Side-chain replacements in a nanobody modelled against an acyltransferase

The target is 1-acyl-sn-glycerol-3-phosphate acyltransferase from an Acidimicrobiia bacterium.

Target sequence: MSVIKPRFGPGFPVAAHNLWRGADKLVGRVLPRVWDFEVIGRNAVPQGPLVIAANHFSHLDPFVAAVAAGRPTRFLGVDELFGRSRFFDGLTYYLGVIPMPRGTVPLGAMRTALHHLSAGGAVALFPEGRRVAEWGETPPKQGAAWLAFRMRCPLVPMAIWGTGHAMGLEDLKVTRHPVRIAVGPPLYPSQFPDRGAMTDAWFAWMDQALAILPEQSQSRSR

Starting nanobody, numbered sequentially along the chain: EVKLVESGGGLVQPGGSLRLSCAASGSLSSLFIVGWYRQTPGKQRDLVADIFRGGGTIYGDSVKGRFTISRDNTKNTVYLQMNSLKPEDTAVYYCYGVNDDLKDYWGQGTQVTVSS

Structure prediction before any mutation:
Amino acid sequence: MSVIKPRFGPGFPVAAHNLWRGADKLVGRVLPRVWDFEVIGRNAVPQGPLVIAANHFSHLDPFVAAVAAGRPTRFLGVDELFGRSRFFDGLTYYLGVIPMPRGTVPLGAMRTALHHLSAGGAVALFPEGRRVAEWGETPPKQGAAWLAFRMRCPLVPMAIWGTGHAMGLEDLKVTRHPVRIAVGPPLYPSQFPDRGAMTDAWFAWMDQALAILPEQSQSRSR
Amino acid sequence: EVKLVESGGGLVQPGGSLRLSCAASGSLSSLFIVGWYRQTPGKQRDLVADIFRGGGTIYGDSVKGRFTISRDNTKNTVYLQMNSLKPEDTAVYYCYGVNDDLKDYWGQGTQVTVSS
């Protein structure tokens, strides 16, 4: 008989445990009322170990993706967020962000992600490997699929639209703009012959989702 | 370039023990991860154990508490001590390595059979 562990994995500060449990409900009710914010397909996020693979337009993406995932999730985040402001330092600390040095294969971050997954936790990566101005500008890296295959856990696609308009590549401030997130069906390693095939399936789903999300935003603004 | 060669497989009774060895032809310390996967016919390879170049380990759920991975960098060898073996542990065991670019290296495999 297995004992179901709490949704948290290792690497979250103790003070963040209660914050995460309370804030999921509060932010879920508050954020859509104070920001034009919508999540589609949220029920698709499984429990247990999983890898979330999202596109990356903005420094906002780890935070909005955490809200969309509805469970404690450790993001592999670039170290550029650390020291940028006390606000971002606090958010990265309480969200349990795994620091990832710029411009190198982040072996330490991958090791930490593997340990978190092995404890039943959720991790998130951005297969683009950096923030981009436009979807499709760079081929996806296979790190998310690599983690999913090694840990025999699902990879969940997450399409994020609007954050690049709210806080783009060079912006230091956040401006109001609609944000839309689509959570795709889990991709299981058993469905694919290799990491490349899983990454291709991720990309194909993301491509379709990101084509639709701006149209839904325009329709709603009427 | 790294070649990985497994040894120590064989037939063992349920409850018994085996120790697998994986010898690396290049420097073992050039690999970010070294470990073991196993494969039953018709199924994908499953993680058994990983050991990182810093000494940390990860085990598959079905082997936790029974299997121990260890490493001797001076002999360029990784060991898998398998205790309390069960018939469901019967598989081909592959030594596996990952370099700093996350490229995979695989051994040829060694058969472990747990049967009375």

All structures here are computer models, and every effect on binding is predicted from them rather than measured.

1. With Phe32Trp, Gly56Asp and Asp101Asn in the nanobody, predicted affinity rises sharply. In CDR2, glycine only grazes target Arg111, whereas Asp56 forms a salt bridge with it and also packs against and hydrogen-bonds to target His115. Trp32 in CDR1 keeps phenylalanine's contacts with the target's helical Leu107, Met110 and Arg111, and CDR3 position 101 stays peripheral. A carboxylate beside arginine is a plausible source of the gain, although no replacement is isolated. This variant becomes the baseline.

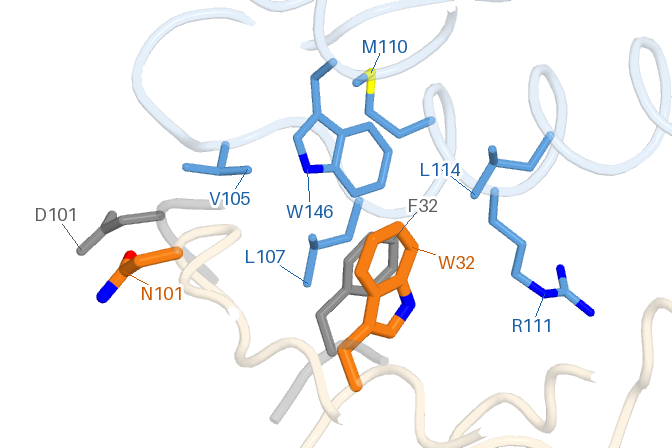
Phe32Trp and Asp101Asn near target Val105, Leu107, Met110 and Arg111, with old side chains gray, new ones orange and target residues blue. Only one of the repeated predictions is pictured each time, with dashes for its possible hydrogen bonds; the text counts only contacts that most of the models share.

2. Phe52Tyr, Thr57Val and Ile58Ser, all in CDR2, bring a large decrease in predicted affinity. Phe52 lies against target Arg111, Leu114 and His115, but tyrosine retains only Arg111. Serine gives up isoleucine's contacts with target Leu114, His115 and Ser118, Val57 makes no lasting contact, and nanobody Asp56 loses its hydrogen bond. This stretch of helix probably prefers nonpolar cover. The baseline stands.

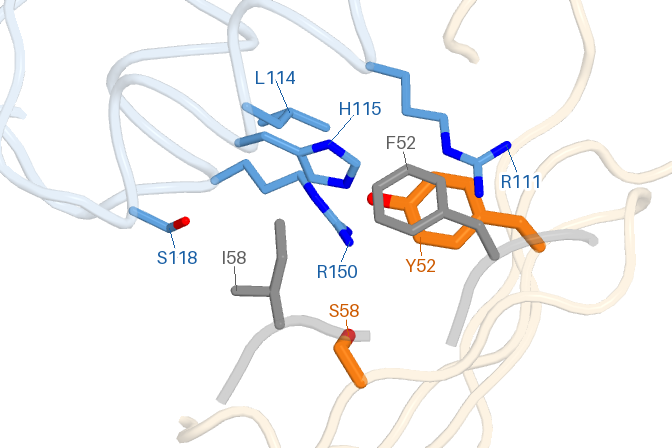
Phe52Tyr and Ile58Ser beside target Arg111, Leu114, His115 and Ser118.

3. Predicted affinity falls steeply with Asp56Glu, Leu102Tyr and Asp104Lys. No reliable pose emerges, so explanations rest on the baseline's contacts. Glutamate may be too long to reproduce aspartate's bonds, tyrosine may crowd leucine's place against target Val105 and Trp146, and lysine brings positive charge to an arginine-rich surface.

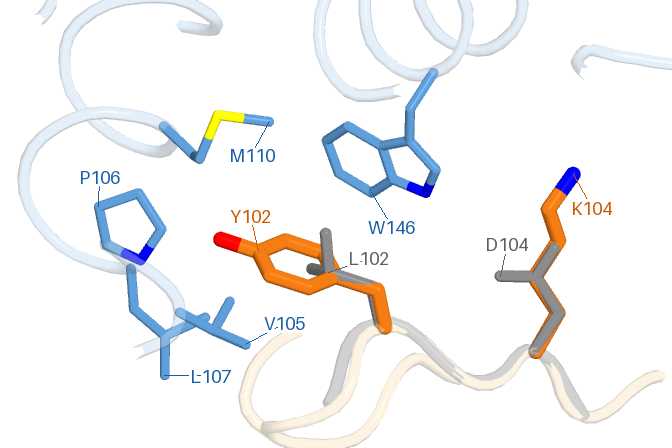
Leu102Tyr and Asp104Lys, superimposed on the baseline pose, near target Val105, Met110 and Trp146.

4. Combining Phe52Tyr, Asp56Glu and Leu102Phe makes predicted affinity fall markedly, and the nanobody cannot be placed with confidence. Both CDR2 residues that grip target Arg111 and His115 are altered, so even these conservative replacements may spoil a close fit. The bulkier ring at position 102 could also contribute.

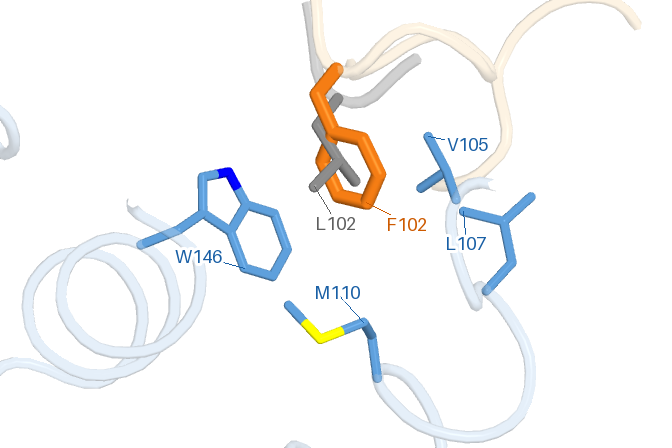
Leu102Phe, overlaid on the baseline pose, beside target Val105, Leu107, Met110 and Trp146.

5. For Ile33Met, Phe52Leu and Thr57Ile, predicted affinity decreases greatly. In CDR1, Met33 only brushes target Arg150, against which isoleucine packs. Leu52 keeps target Arg111 but loses Leu114 and His115, and Ile57 adds no stable contact. Nanobody Asp56 also lets go of target His115, and Ile58 of target Leu114, which new hydrogen bonds elsewhere do not offset. Hydrophobicity alone seems insufficient here; the phenyl ring may help seat its neighbours.

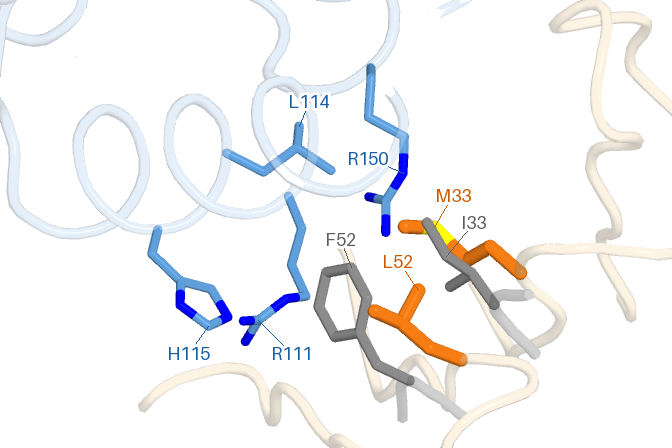
Phe52Leu and Ile33Met with target Arg111, Leu114, His115 and Arg150.

6. Trp32Phe, Tyr96Asn and Leu102Gln leave predicted affinity essentially unchanged. Phe32 keeps target Leu107 and Arg111 but loses Met110. In CDR3, Asn96 preserves tyrosine's hydrogen bond to target Arg150 without its packing, and Gln102 merely skims target Trp146. These positions appear to tolerate some loss of packing, at least in this combination. The baseline is retained.

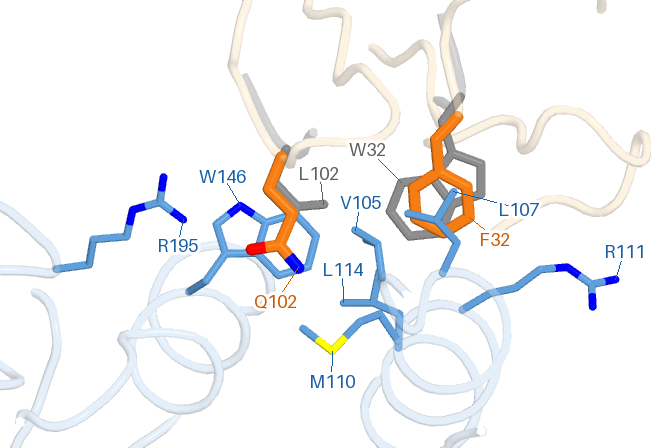
Trp32Phe and Leu102Gln near target Leu107, Met110, Arg111 and Trp146.

7. On introducing Val98Ala, Asn99Asp and Lys103Glu in CDR3, predicted affinity increases. Alanine has less contact with target Trp146 than valine, Asp99 stays clear of the target, and Glu103 only grazes target Arg195. However, nanobody Asp104 gains a hydrogen bond to target Trp146 and a salt bridge to Arg150, while nanobody Ile33 and Asp50 lose their contacts with that arginine. The smaller residue may let the loop resettle, and the added negative charge may suit the nearby arginines. All three replacements pass into the new baseline.

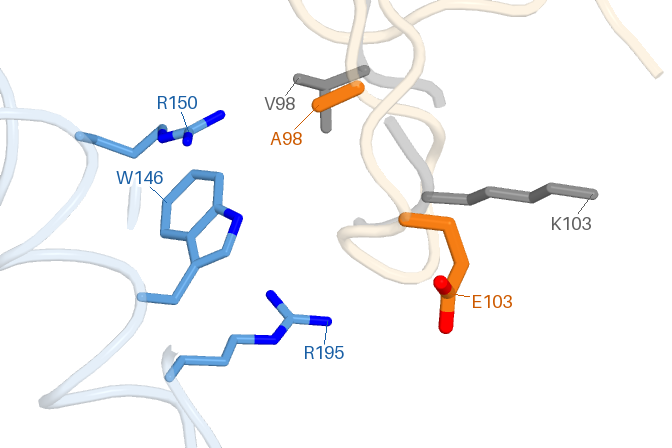
Val98Ala and Lys103Glu near target Trp146, Arg150 and Arg195.

8. Predicted affinity falls far below the new baseline with Trp32Phe, Asp56Tyr and Ala98Val, and the binding geometry becomes uncertain. Tyrosine cannot supply aspartate's salt bridge to target Arg111. Phe32 and Val98 each occur in earlier well-placed designs, making position 56 the likeliest cause, although the baseline's Trp32 now also reaches target Trp146.

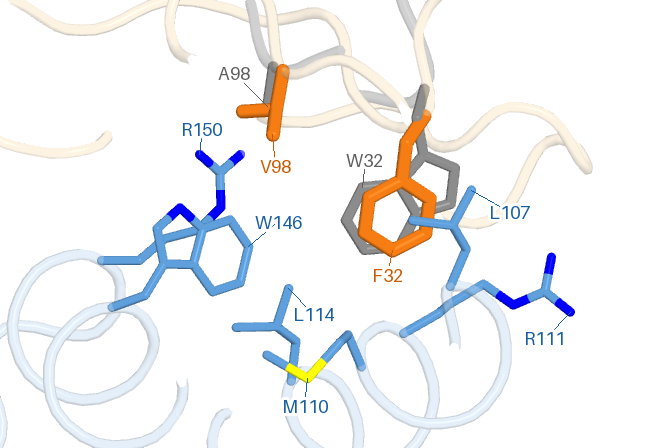
Trp32Phe and Ala98Val beside target Leu107, Met110, Trp146 and Arg150.

9. Ile33Thr, Ile58Pro and Asp100Arg produce a steep fall in predicted affinity, with no dependable model of the complex. The original residues rest on target Trp146, the Leu114 patch and Leu107, respectively. Threonine offers less nonpolar surface, proline may distort the backbone, and arginine reverses a charge near a basic surface.

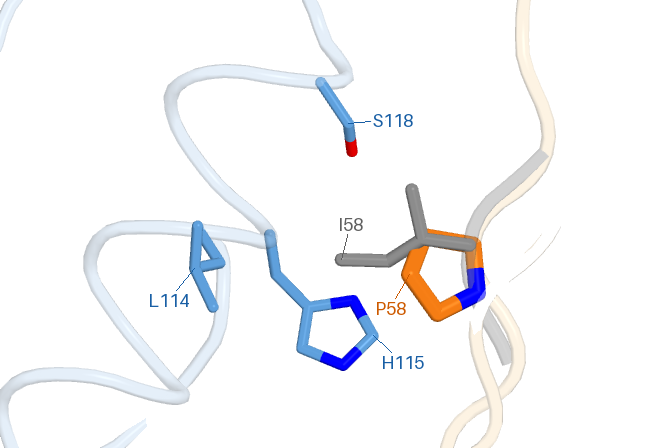
Ile58Pro, superimposed on the baseline pose, by target Leu114, His115 and Ser118.

10. With Leu28Ile, Asp56Tyr and Ile58Lys, predicted affinity decreases sharply and the pose is unresolved. Leu28 in CDR1 has no persistent target contact, so suspicion falls on CDR2, which loses the acid paired with target Arg111 and gains a positive charge beside target Leu114.

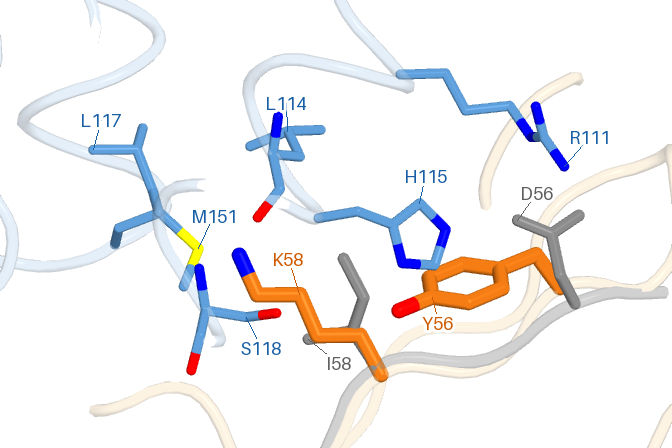
Asp56Tyr and Ile58Lys, overlaid on the baseline pose, near target Arg111, Leu114, His115 and Ser118.

11. A large decrease in predicted affinity follows Asp56Arg, Asp100Arg and Leu102Ile. The placement is unreliable, but repulsion is a reasonable inference, since an arginine replaces the partner of target Arg111. Isoleucine's different branching may also disturb leucine's fit against target Val105, Met110 and Trp146.

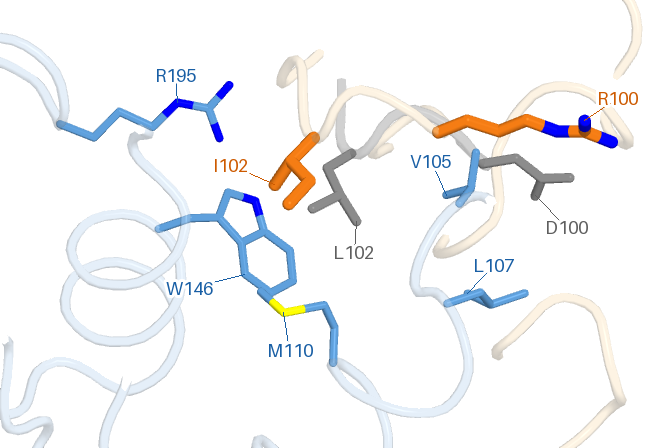
Leu102Ile and Asp100Arg near target Val105, Leu107, Met110 and Trp146.

12. The variant carrying Phe52Ile, Asp56Glu and Leu102Phe shows a pronounced fall in predicted affinity and yields no trustworthy pose. It removes the ring lying on target Leu114 and His115 and enlarges the residue facing target Trp146. As in variants 3 and 4, keeping a negative charge at position 56 does not ensure a good fit.

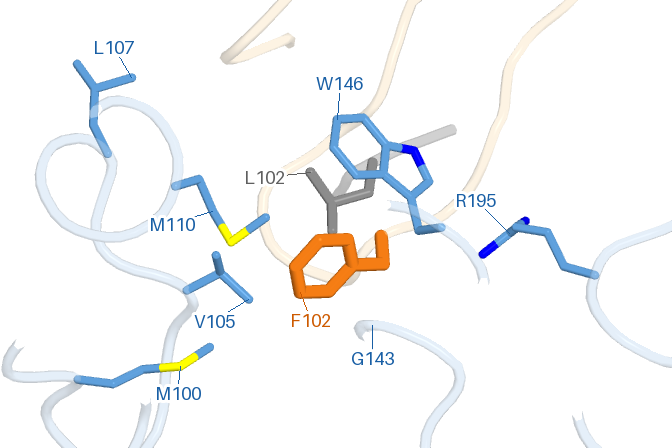
Leu102Phe among target Val105, Met110, Trp146 and Arg195.

13. Predicted affinity decreases strongly with Ile33Thr, Ile58Val and Leu102Tyr, and no clear arrangement is found. Shortening the isoleucines could thin the packing on target Trp146 and Leu114. Like the other variants with a ring at position 102, this one may also crowd target Val105 and Met110.

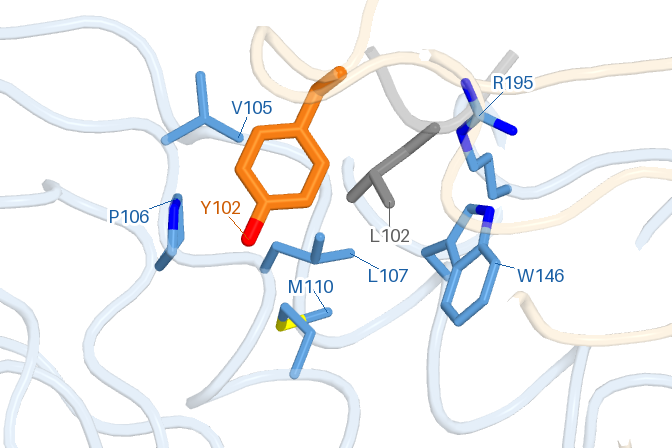
Leu102Tyr beside target Val105, Pro106, Met110 and Trp146.

14. Phe52Glu, Asp56Trp and Ile58Ser cause predicted affinity to fall substantially. Glu52 forms a salt bridge to target Arg111 but abandons Leu114 and His115. Trp56 rests on target His115 without aspartate's polar bonds, and Ser58 disengages. The nanobody framework also loses contacts with target Arg150, Met151 and Arg152. A relocated salt bridge apparently cannot make up for these losses.

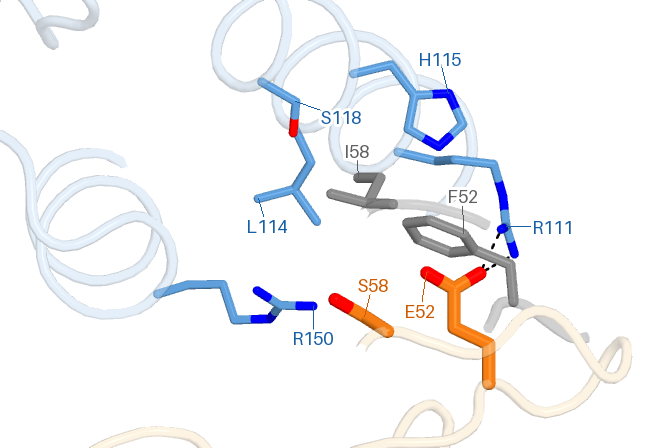
Phe52Glu and Ile58Ser facing target Arg111, Leu114, His115 and Ser118.

15. With Asp56Trp, Thr57Leu and Asn101Met, predicted affinity falls sharply, and the model settles on no convincing pose. Thr57 and Asn101 make only glancing contact with target His115 and Val105, respectively, so the loss of the Asp56 carboxylate is the most plausible explanation.

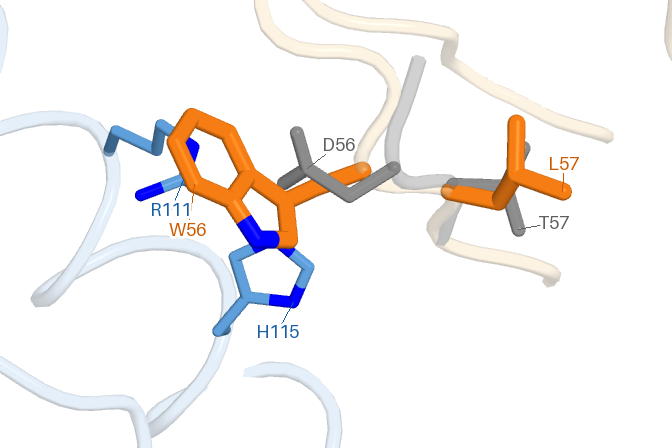
Asp56Trp and Thr57Leu, superimposed on the baseline pose, near target Arg111 and His115.

16. There is a large decrease in predicted affinity for Trp32Phe, Ile58Tyr and Ala98Ile, whose pose is doubtful. Phenylalanine shrinks the ring spanning target Leu107 and Trp146. Tyrosine may be too bulky for the Leu114 patch, and isoleucine may obstruct CDR3 beside target Trp146.

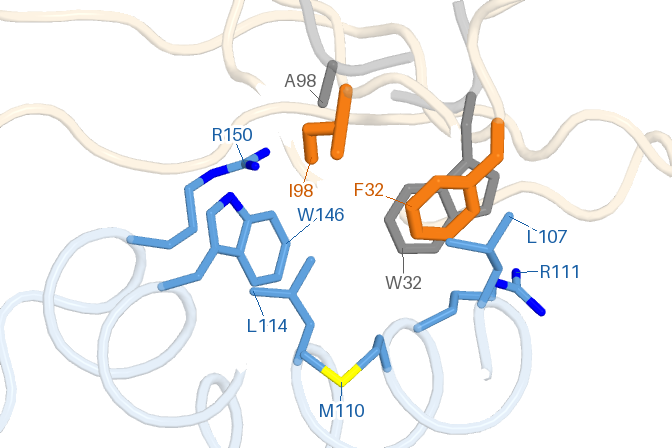
Trp32Phe and Ala98Ile near target Leu107, Met110, Trp146 and Arg150.

17. Under Trp32Leu, Asn101Leu and Leu102His, predicted affinity falls heavily, without a credible placement. Position 101 is peripheral, but Trp32 and Leu102 both cover target Met110 and Trp146. Since Phe32 and Gln102 are tolerated in variant 6, the trouble may be the missing ring at 32 or the rigid one at 102.

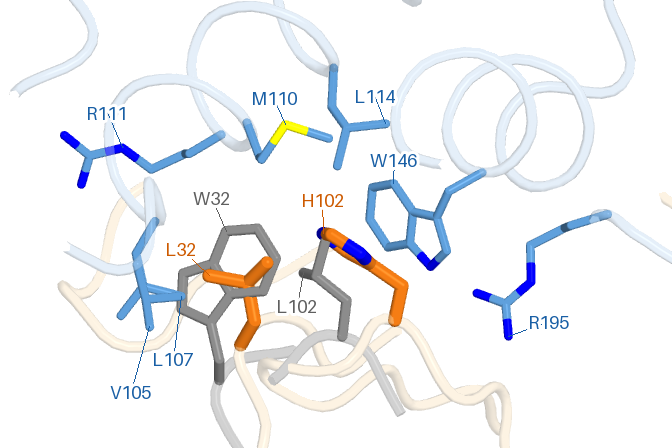
Leu102His and Trp32Leu around target Val105, Leu107, Met110 and Trp146.

18. Ile58Thr, Tyr96Leu and Asp104Gln give a steep decrease in predicted affinity and leave the complex poorly defined. Leucine cannot make tyrosine's hydrogen bond to target Arg150, which asparagine preserves in variant 6, and glutamine lacks the charge for Asp104's salt bridge to it. Threonine probably also covers target Leu114 less well.

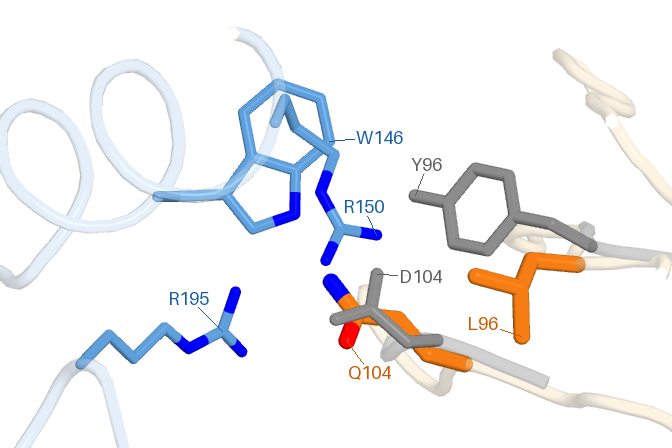
Asp104Gln and Tyr96Leu, overlaid on the baseline pose, near target Trp146, Arg150 and Arg195.

Variant 7 is the best design overall, carrying Phe32Trp, Gly56Asp, Val98Ala, Asn99Asp, Asp101Asn and Lys103Glu. Its predicted affinity is far above that of the starting nanobody, although its interface is modelled with only moderate confidence.

Final sequence: EVKLVESGGGLVQPGGSLRLSCAASGSLSSLWIVGWYRQTPGKQRDLVADIFRGGDTIYGDSVKGRFTISRDNTKNTVYLQMNSLKPEDTAVYYCYGADDNLEDYWGQGTQVTVSS

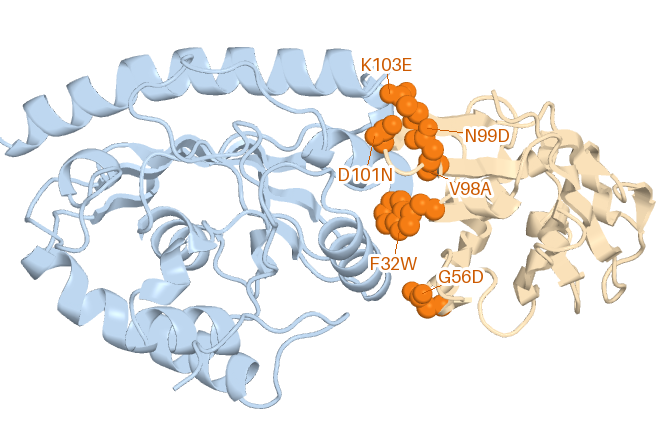
The whole final complex, with the target pale blue, the nanobody pale orange and side chains that differ from the start as orange spheres.

Because replacements always come in groups, the preferences at individual positions are inferences. Against the target helix bearing Arg111, Leu114 and His115, the predictions favor a short acid at nanobody position 56, flanked by the nonpolar Phe52 and Ile58; every variant that replaces any of these fares much worse. Over target Leu107, Met110 and Trp146, they favor an aromatic residue at 32, with isoleucine at 33 and leucine at 102, although glutamine can be tolerated there. Around target Arg150, they favor a hydrogen-bonding side chain at 96, aspartate at 104 and an acidic CDR3 with a small residue at 98. The unvaried framework residues Tyr37, Gln44, Asp46 and Leu47 complete the modelled interface. The predictions weigh against added positive charge, rings at 102, and trading the nonpolar cover on target Leu114 for polar groups.